Client: The target is a RecJ OB domain-containing protein from Weeksellaceae: MFNFKDLGITPKNTQFTGKKIDMDDIINIEIIVHGFEIKDSTKKHGTKYLTLQIEKDQIKRVVFTGSKNLIDLIQQVPKDKFPFKTTIAKQDKRLEFT

The starting minibinder is: SFAREFYAILDAYDSAEAGAEAALSAHTPDELREAFASGEMPGTLYEDGDEFSVVVEYRDRFYVLTARDVDNRLVFIEADLISEDQ

Computed backbone of the complex, before any changes:
């Protein structure tokens, strides 16, 4: 039996911590991904952006990207596999988790 | 609503930077917090210390707006385009 707070239900506003860091500053650097949020455009259907809660050198940071490939990949990660360690690589203008 | 007023200001300018500065400067930090907490402004407010970031739409693109709380005022820092193919 669990208390409500033990169910892992978060408030309506997802809480991220740390300062913004540019995607270009973390390319090919080992990071830990703690969580993510995907938001849709209200005006241009099919347009999305991804917010990542990451940890780099034991410091929490927030990364924003419109990468369709990263969005597709992260949605395939089971919820219980967070946090996970990865490196984001850029191949011919395409970002990938490796 | 807050969102309608915010976007009316943002959309009135010829650049994301000018629009963001005007829209953010029209509000206090507490007004911004309350708008996101109540859901009157869609999206997520990202806070770290005195620094605020929000994602908005301008001319069919997403931008991350960054501002700082200085003397109970939102002081605009930057508007960064979120690249779709990055």
């Amino acid at each position: 039996m669990f208390n409500f707070k033990d169910l892992g239900i978060t408030p309506k506003n997802t809480q991220f911590t740390g300062k913004k860091i540019d995607m270009d500053d973390i390319i090919n650097i080992e990071i830990i991904v703690h969580g993510f949020e995907i938001k849709d455009s209200t005006k241009k259907h099919g347009t999305k952006y991804l917010t990542l809660q990451i940890e780099k050198d034991q410091i929490k940071r927030v990364v924003f990207t419109g990468s369709k490939n990263l969005i597709d990949l992260i949605q395939q990660v089971p919820k219980d596999k967070f946090p996970f360690k990865t490196t984001i690589a850029k191949q011919d203008k395409r970002l990938e988790f490796t | 609503s807050f969102a309608r007023e915010f976007y009316a200001i943002l959309d009135a300018y010829d650049s994301a930077e000018a629009g963001a500065e005007a829209a953010l400067s029209a509000h206090t930090p507490d007004e911004l917090r309350e708008a996101f907490a109540s859901g009157e402004m869609p999206g997520t407010l990202y806070e770290d210390g005195d620094e605020f970031s929000v994602v908005v739409e301008y001319r069919d693109r997403f931008y991350v707006l960054t501002a700082r709380d200085v003397d109970n005022r939102l002081v605009f820092i930057e508007a960064d385009l979120i690249s779709e193919d990055q």

What does the site look like?

Consultant: The target's strands present Y49 and F64, with loops carrying K19, K20, S41 and T42 around them. The binder lays its sheet across this surface and runs its tail past target G66. All structures and outcomes here are predicted rather than measured.

Client: Should F36M with T44S be considered a gain-of-binding design?

Consultant: No, predicted binding is about the same. Binder position 36 loses a backbone hydrogen bond to target N13, while S44 keeps threonine's hydroxyl and its bond to target E37. The start remains the current lead.

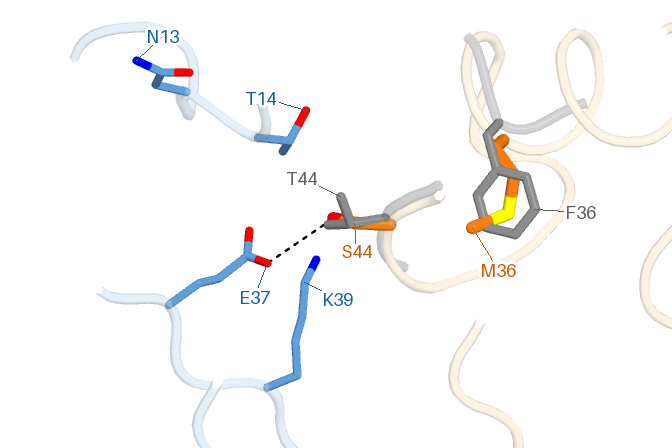
F36M and T44S near target N13 and E37, with old side chains gray, new ones orange and target residues blue. Throughout, dashed lines are the polar contacts of just the one model drawn; the discussion ignores those that don't recur across predictions.

Client: Real talk, is V55G bad news for binding?

Consultant: Yes, predicted binding suffers badly. V55, on the binder's second strand, rests against target Y49 and F64. Glycine only grazes target K39 and Y49, and the pose shifts. Removing the side chain probably leaves a hydrophobic gap and loosens the strand.

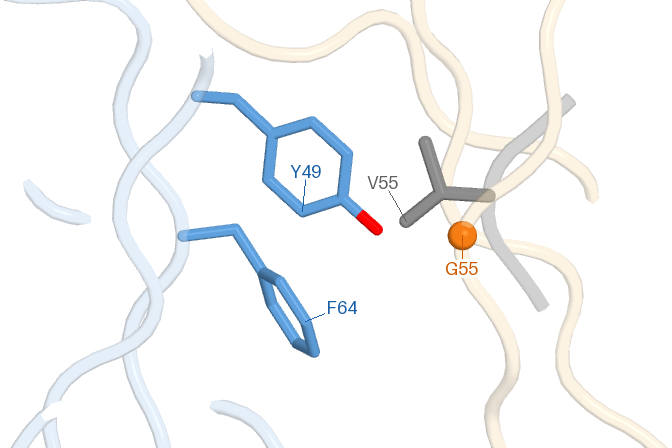
V55G beside target Y49 and F64.

Client: Would V64F with I82V strengthen the binder's grip?

Consultant: No, the modelled grip is far weaker. Binder V64 normally touches target F64, and binder I82 meets target Y49, F64 and T65. This design cannot be placed reliably, so its contacts are unknown. Crowding by the new ring or lost reach at 82 could be responsible.

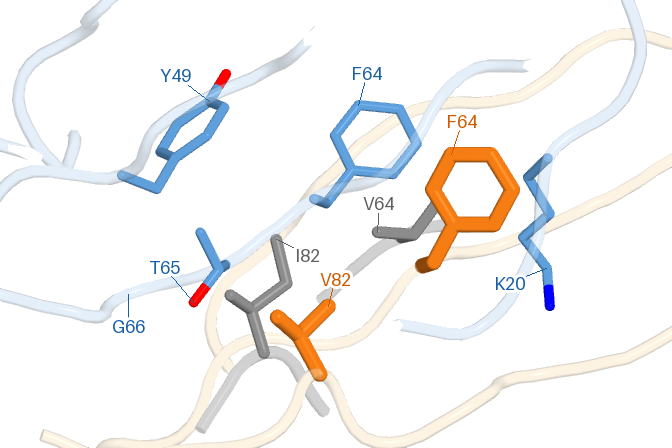
V64F and I82V with target Y49, F64 and T65.

Client: Does D48I with E57A count as a gain?

Consultant: No, it is predicted to lose a great deal of binding. Isoleucine at binder position 48 still touches target G18 but forfeits the salt bridge to K19. Alanine at 57 contacts target K43 but cannot make glutamate's hydrogen bonds to S41 and T42. Either loss may matter.

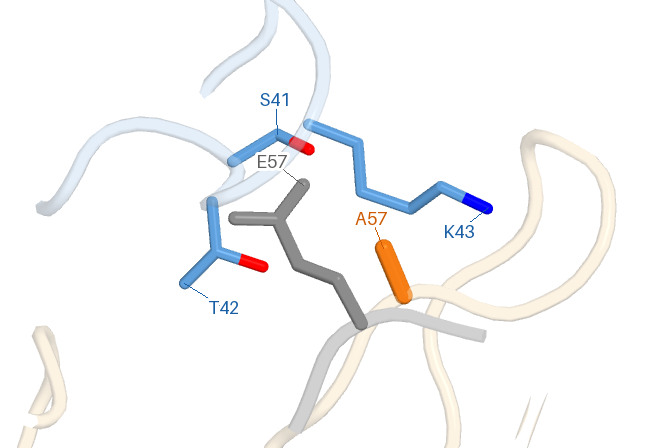
E57A beside target S41, T42 and K43.

Client: Is S83L with D85Q bad news?

Consultant: No, good news: predicted binding rises. In the binder's tail, L83 retains the backbone bond to target G66. Where D85 hardly reaches target K93, Q85 pairs its backbone with target G66 and K68 and lies against S67 and L95. The tail appears better seated, though neither substitution is isolated. Both carry forward into the current lead.

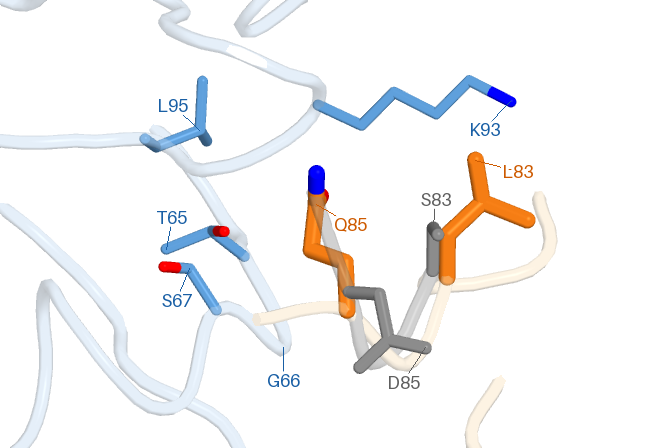
S83L and D85Q with target G66, S67, K93 and L95.

Client: Would T44N with F62Y tighten the hold?

Consultant: No, the computed hold weakens sharply. Binder N44 still bonds to target E37, and Y62 keeps phenylalanine's contacts while adding hydrogen bonds to the target backbone at D40 and S41. However, binder Y46, D48 and E57 each lose a polar interaction, so the local additions may disturb the wider fit.

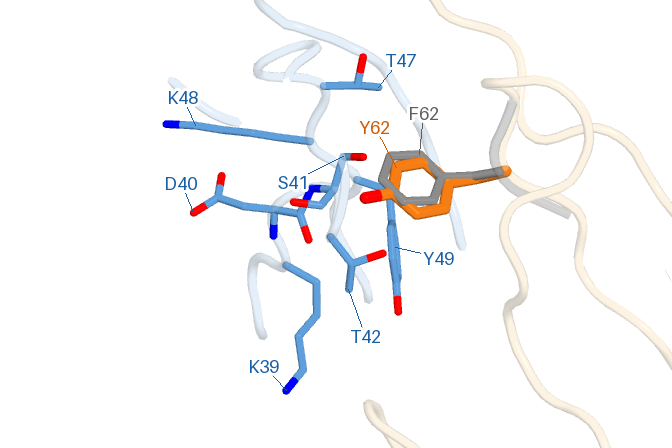
F62Y among target D40, S41, T47, K48 and Y49.

Client: Is E57V with Q86A a gain-of-binding design?

Consultant: No, predicted binding falls steeply. Binder V57 cannot reproduce the hydrogen bonds to target S41 and T42, and the terminal A86 loses a backbone bond to target S67 and most contact with R94. This echoes the design containing E57A, but again two substitutions are involved.

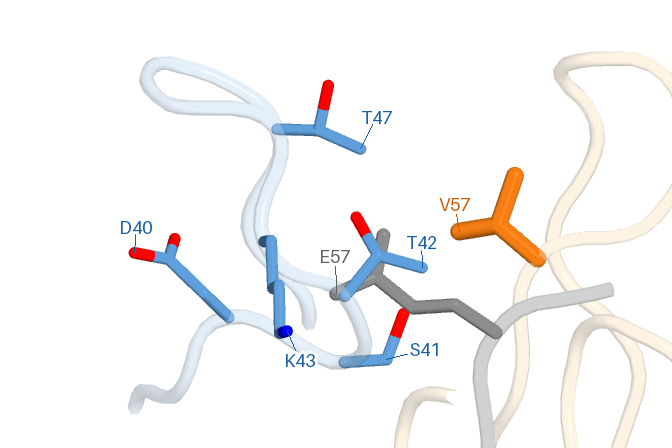
E57V near target S41 and T42.

Client: Does V64S spell trouble?

Consultant: Yes, modelled binding suffers. On the binder's third strand, serine still touches target F64 and adds a hydrogen bond to K20, but binder I82 loses contact with target Y49. A small polar group probably covers this aromatic patch less well than valine.

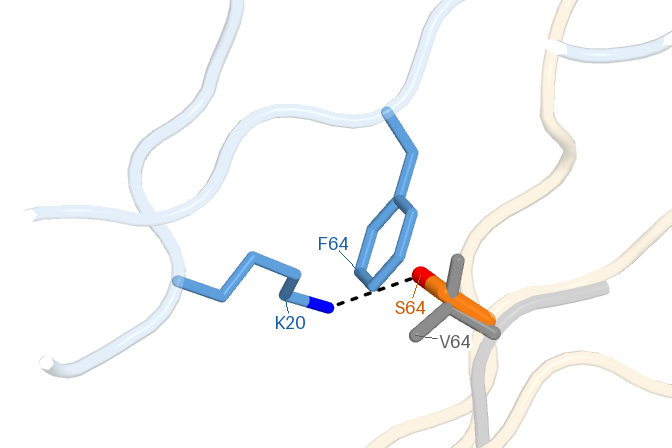
V64S beside target K20 and F64.

Client: Would E78K with E84D strengthen the grip?

Consultant: No, the expected grip is much weaker. Binder E78 and E84 form salt bridges with target K20 and K44 respectively, and both disappear. Lysine reverses the charge facing K20, while aspartate may be too short to reach K44.

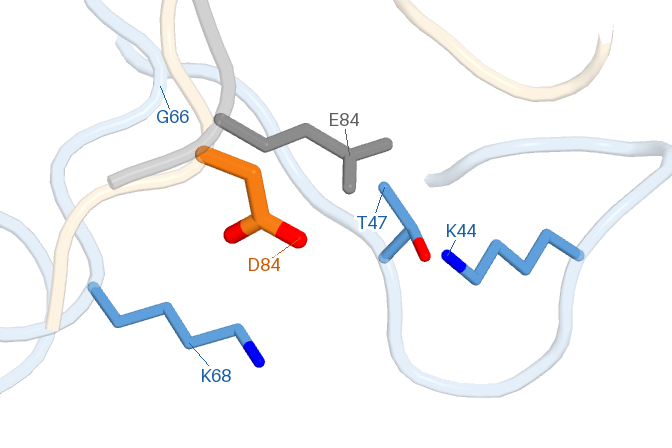
E84D with target K44, T47, G66 and K68.

Client: Should E84Y alone be considered a gain?

Consultant: No, it loses binding in the prediction. Tyrosine gives up the bridge to target K44 and settles among target M23, D24, S67, K90 and L95. The pose shifts, and binder T44 and Y46 lose their bonds to target E37. The new contacts apparently fail to repay those losses.

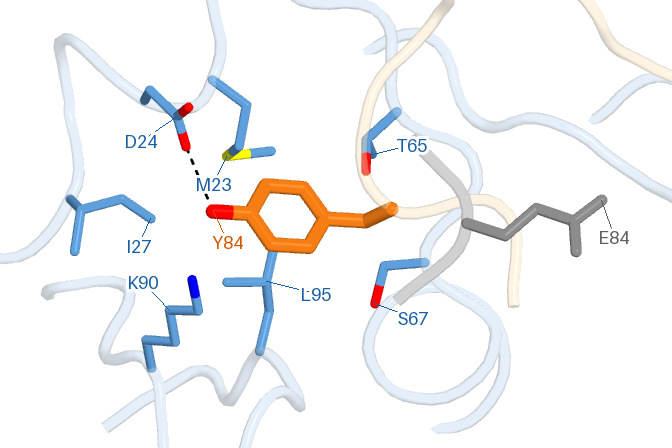
E84Y near target M23, D24, S67, K90 and L95, with the old binder overlaid on the new pose.

Client: Real talk, is E57T bad news?

Consultant: Yes, predicted binding drops heavily. Threonine makes no lasting target contact, the bonds to target S41 and T42 vanish, and the binder shifts. This isolates binder position 57 and suggests that polarity is insufficient without glutamate's reach or carboxylate.

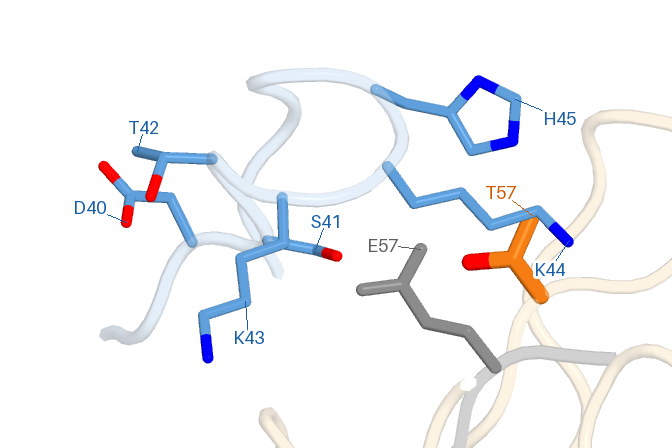
E57T beside target S41, T42 and K43.

Client: Would E84A with Q85D improve the hold?

Consultant: No, the modelled hold weakens. Binder A84 cannot bridge to target K44. Returning position 85 to aspartate loses the backbone pairing with target G66 and K68, leaving a glancing contact with K93. Both changes plausibly loosen the tail.

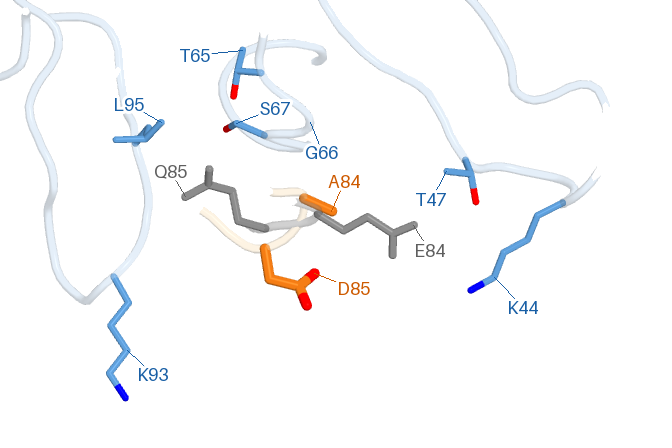
E84A and Q85D with target K44, G66, S67 and K93.

Client: Does T44H gain binding?

Consultant: No, the predicted effect is neutral. On the binder's first strand, histidine preserves the hydrogen bond to target E37 and also leans against it. Contacts elsewhere come and go, and the current lead keeps threonine.

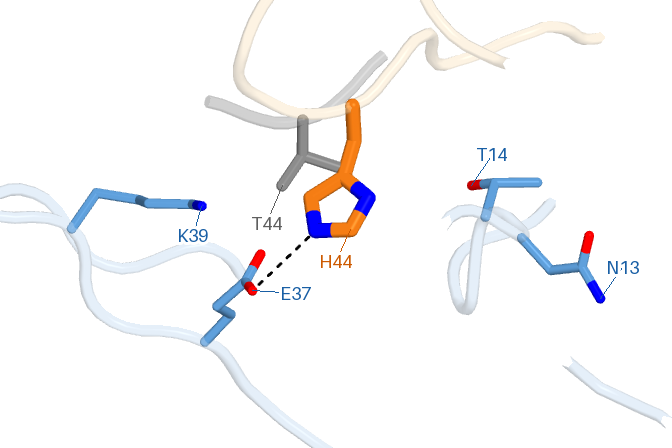
T44H near target E37 and K39.

Client: Is S53Y bad news for binding?

Consultant: No, predicted binding rises greatly. S53, on the binder's second strand, has no stable target partner, whereas tyrosine lies against target K19 and K20. Its ring probably covers the hydrocarbon stems of those lysines. Binder T44 also gains bonds to target Y49, although binder Y46 loses those to target E37 and T51. S53Y joins the current lead.

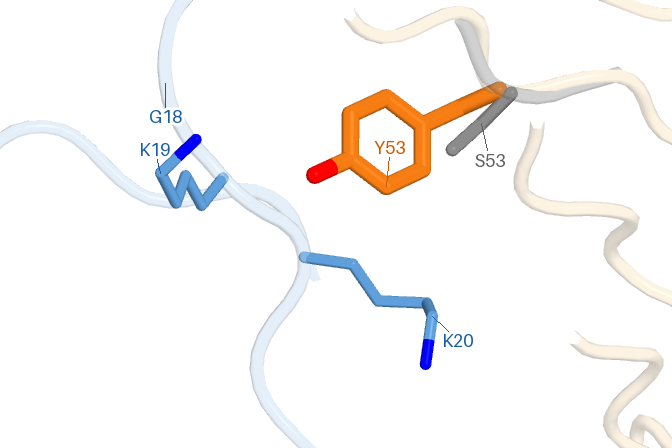
S53Y beside target G18, K19 and K20.

Client: Would A37R with T44S strengthen the grip?

Consultant: No, computed binding stays roughly where it is. In the binder's third helix, R37 loses alanine's backbone bond to target N13 and finds no steady replacement. Binder S44 keeps target E37 but lets go of Y49, while binder Y46 regains its bonds to target E37 and T51, perhaps compensating.

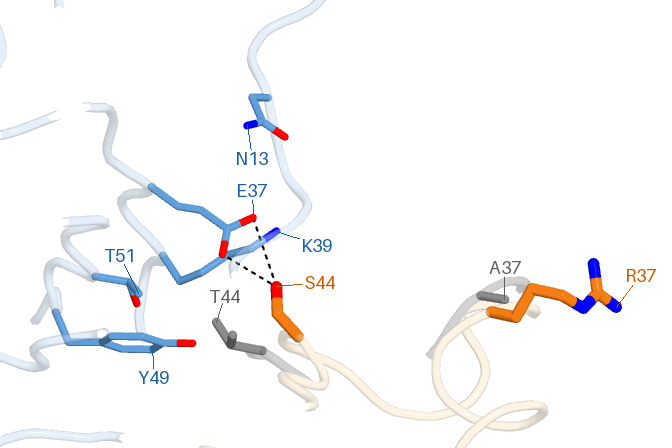
A37R and T44S with target N13, E37, Y49 and T51.

Client: Should V55F with D60W be considered a gain?

Consultant: No, it shows a large predicted loss. Binder F55 meets target Y49 and F64 as valine does, and loop position 60 only skims the target with either residue. Those contacts do not explain the drop, though phenylalanine may be too bulky.

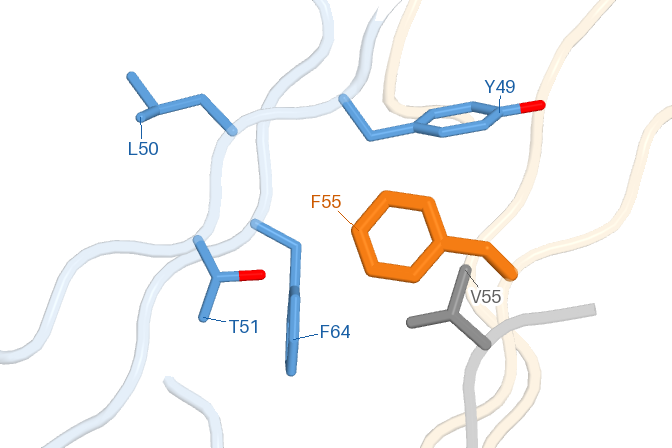
V55F beside target Y49, T51 and F64.

Client: Which design comes out best overall?

Consultant: The one carrying S53Y, S83L and D85Q, predicted to bind far better than the start, with a confidently modelled interface: SFAREFYAILDAYDSAEAGAEAALSAHTPDELREAFASGEMPGTLYEDGDEFYVVVEYRDRFYVLTARDVDNRLVFIEADLILEQQ

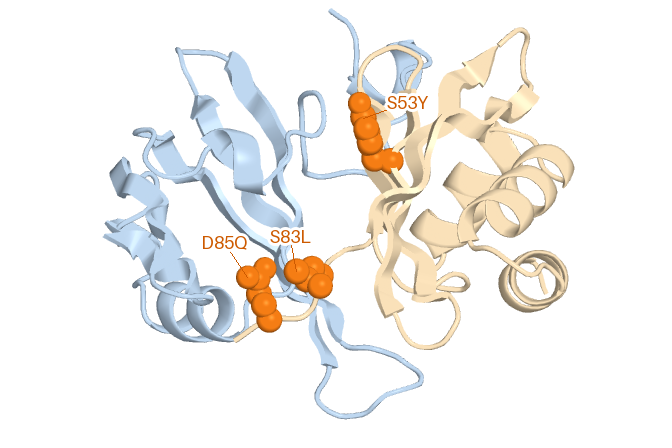
The whole final complex, with the target pale blue, the binder pale orange, and S53Y, S83L and D85Q as orange spheres.

Client: What does this target want from a binder?

Consultant: The predictions favor a closely fitted hydrophobic center, with binder V55, V64 and I82 over target F64 and binder Y46 and F62 alongside. Beside that, they favor an aromatic side chain at binder position 53, against target K19 and K20.

Around the rim, they favor glutamate at binder position 57 for target S41 and T42. The best design also keeps binder D48, E51, E78, D80 and E84 facing target lysines, and pairs the backbone of its L83 and Q85 tail with the target loop around G66. Binder position 44 tolerates threonine, serine or histidine, and helix positions 36 and 37 appear forgiving.

Avoid glycine at 55, serine at 64, shorter side chains at 57 and tyrosine at 84. Phenylalanine at 55 or 64, tyrosine at 62 and charge reversal at 78 also look unfavorable, though that evidence comes only from paired substitutions.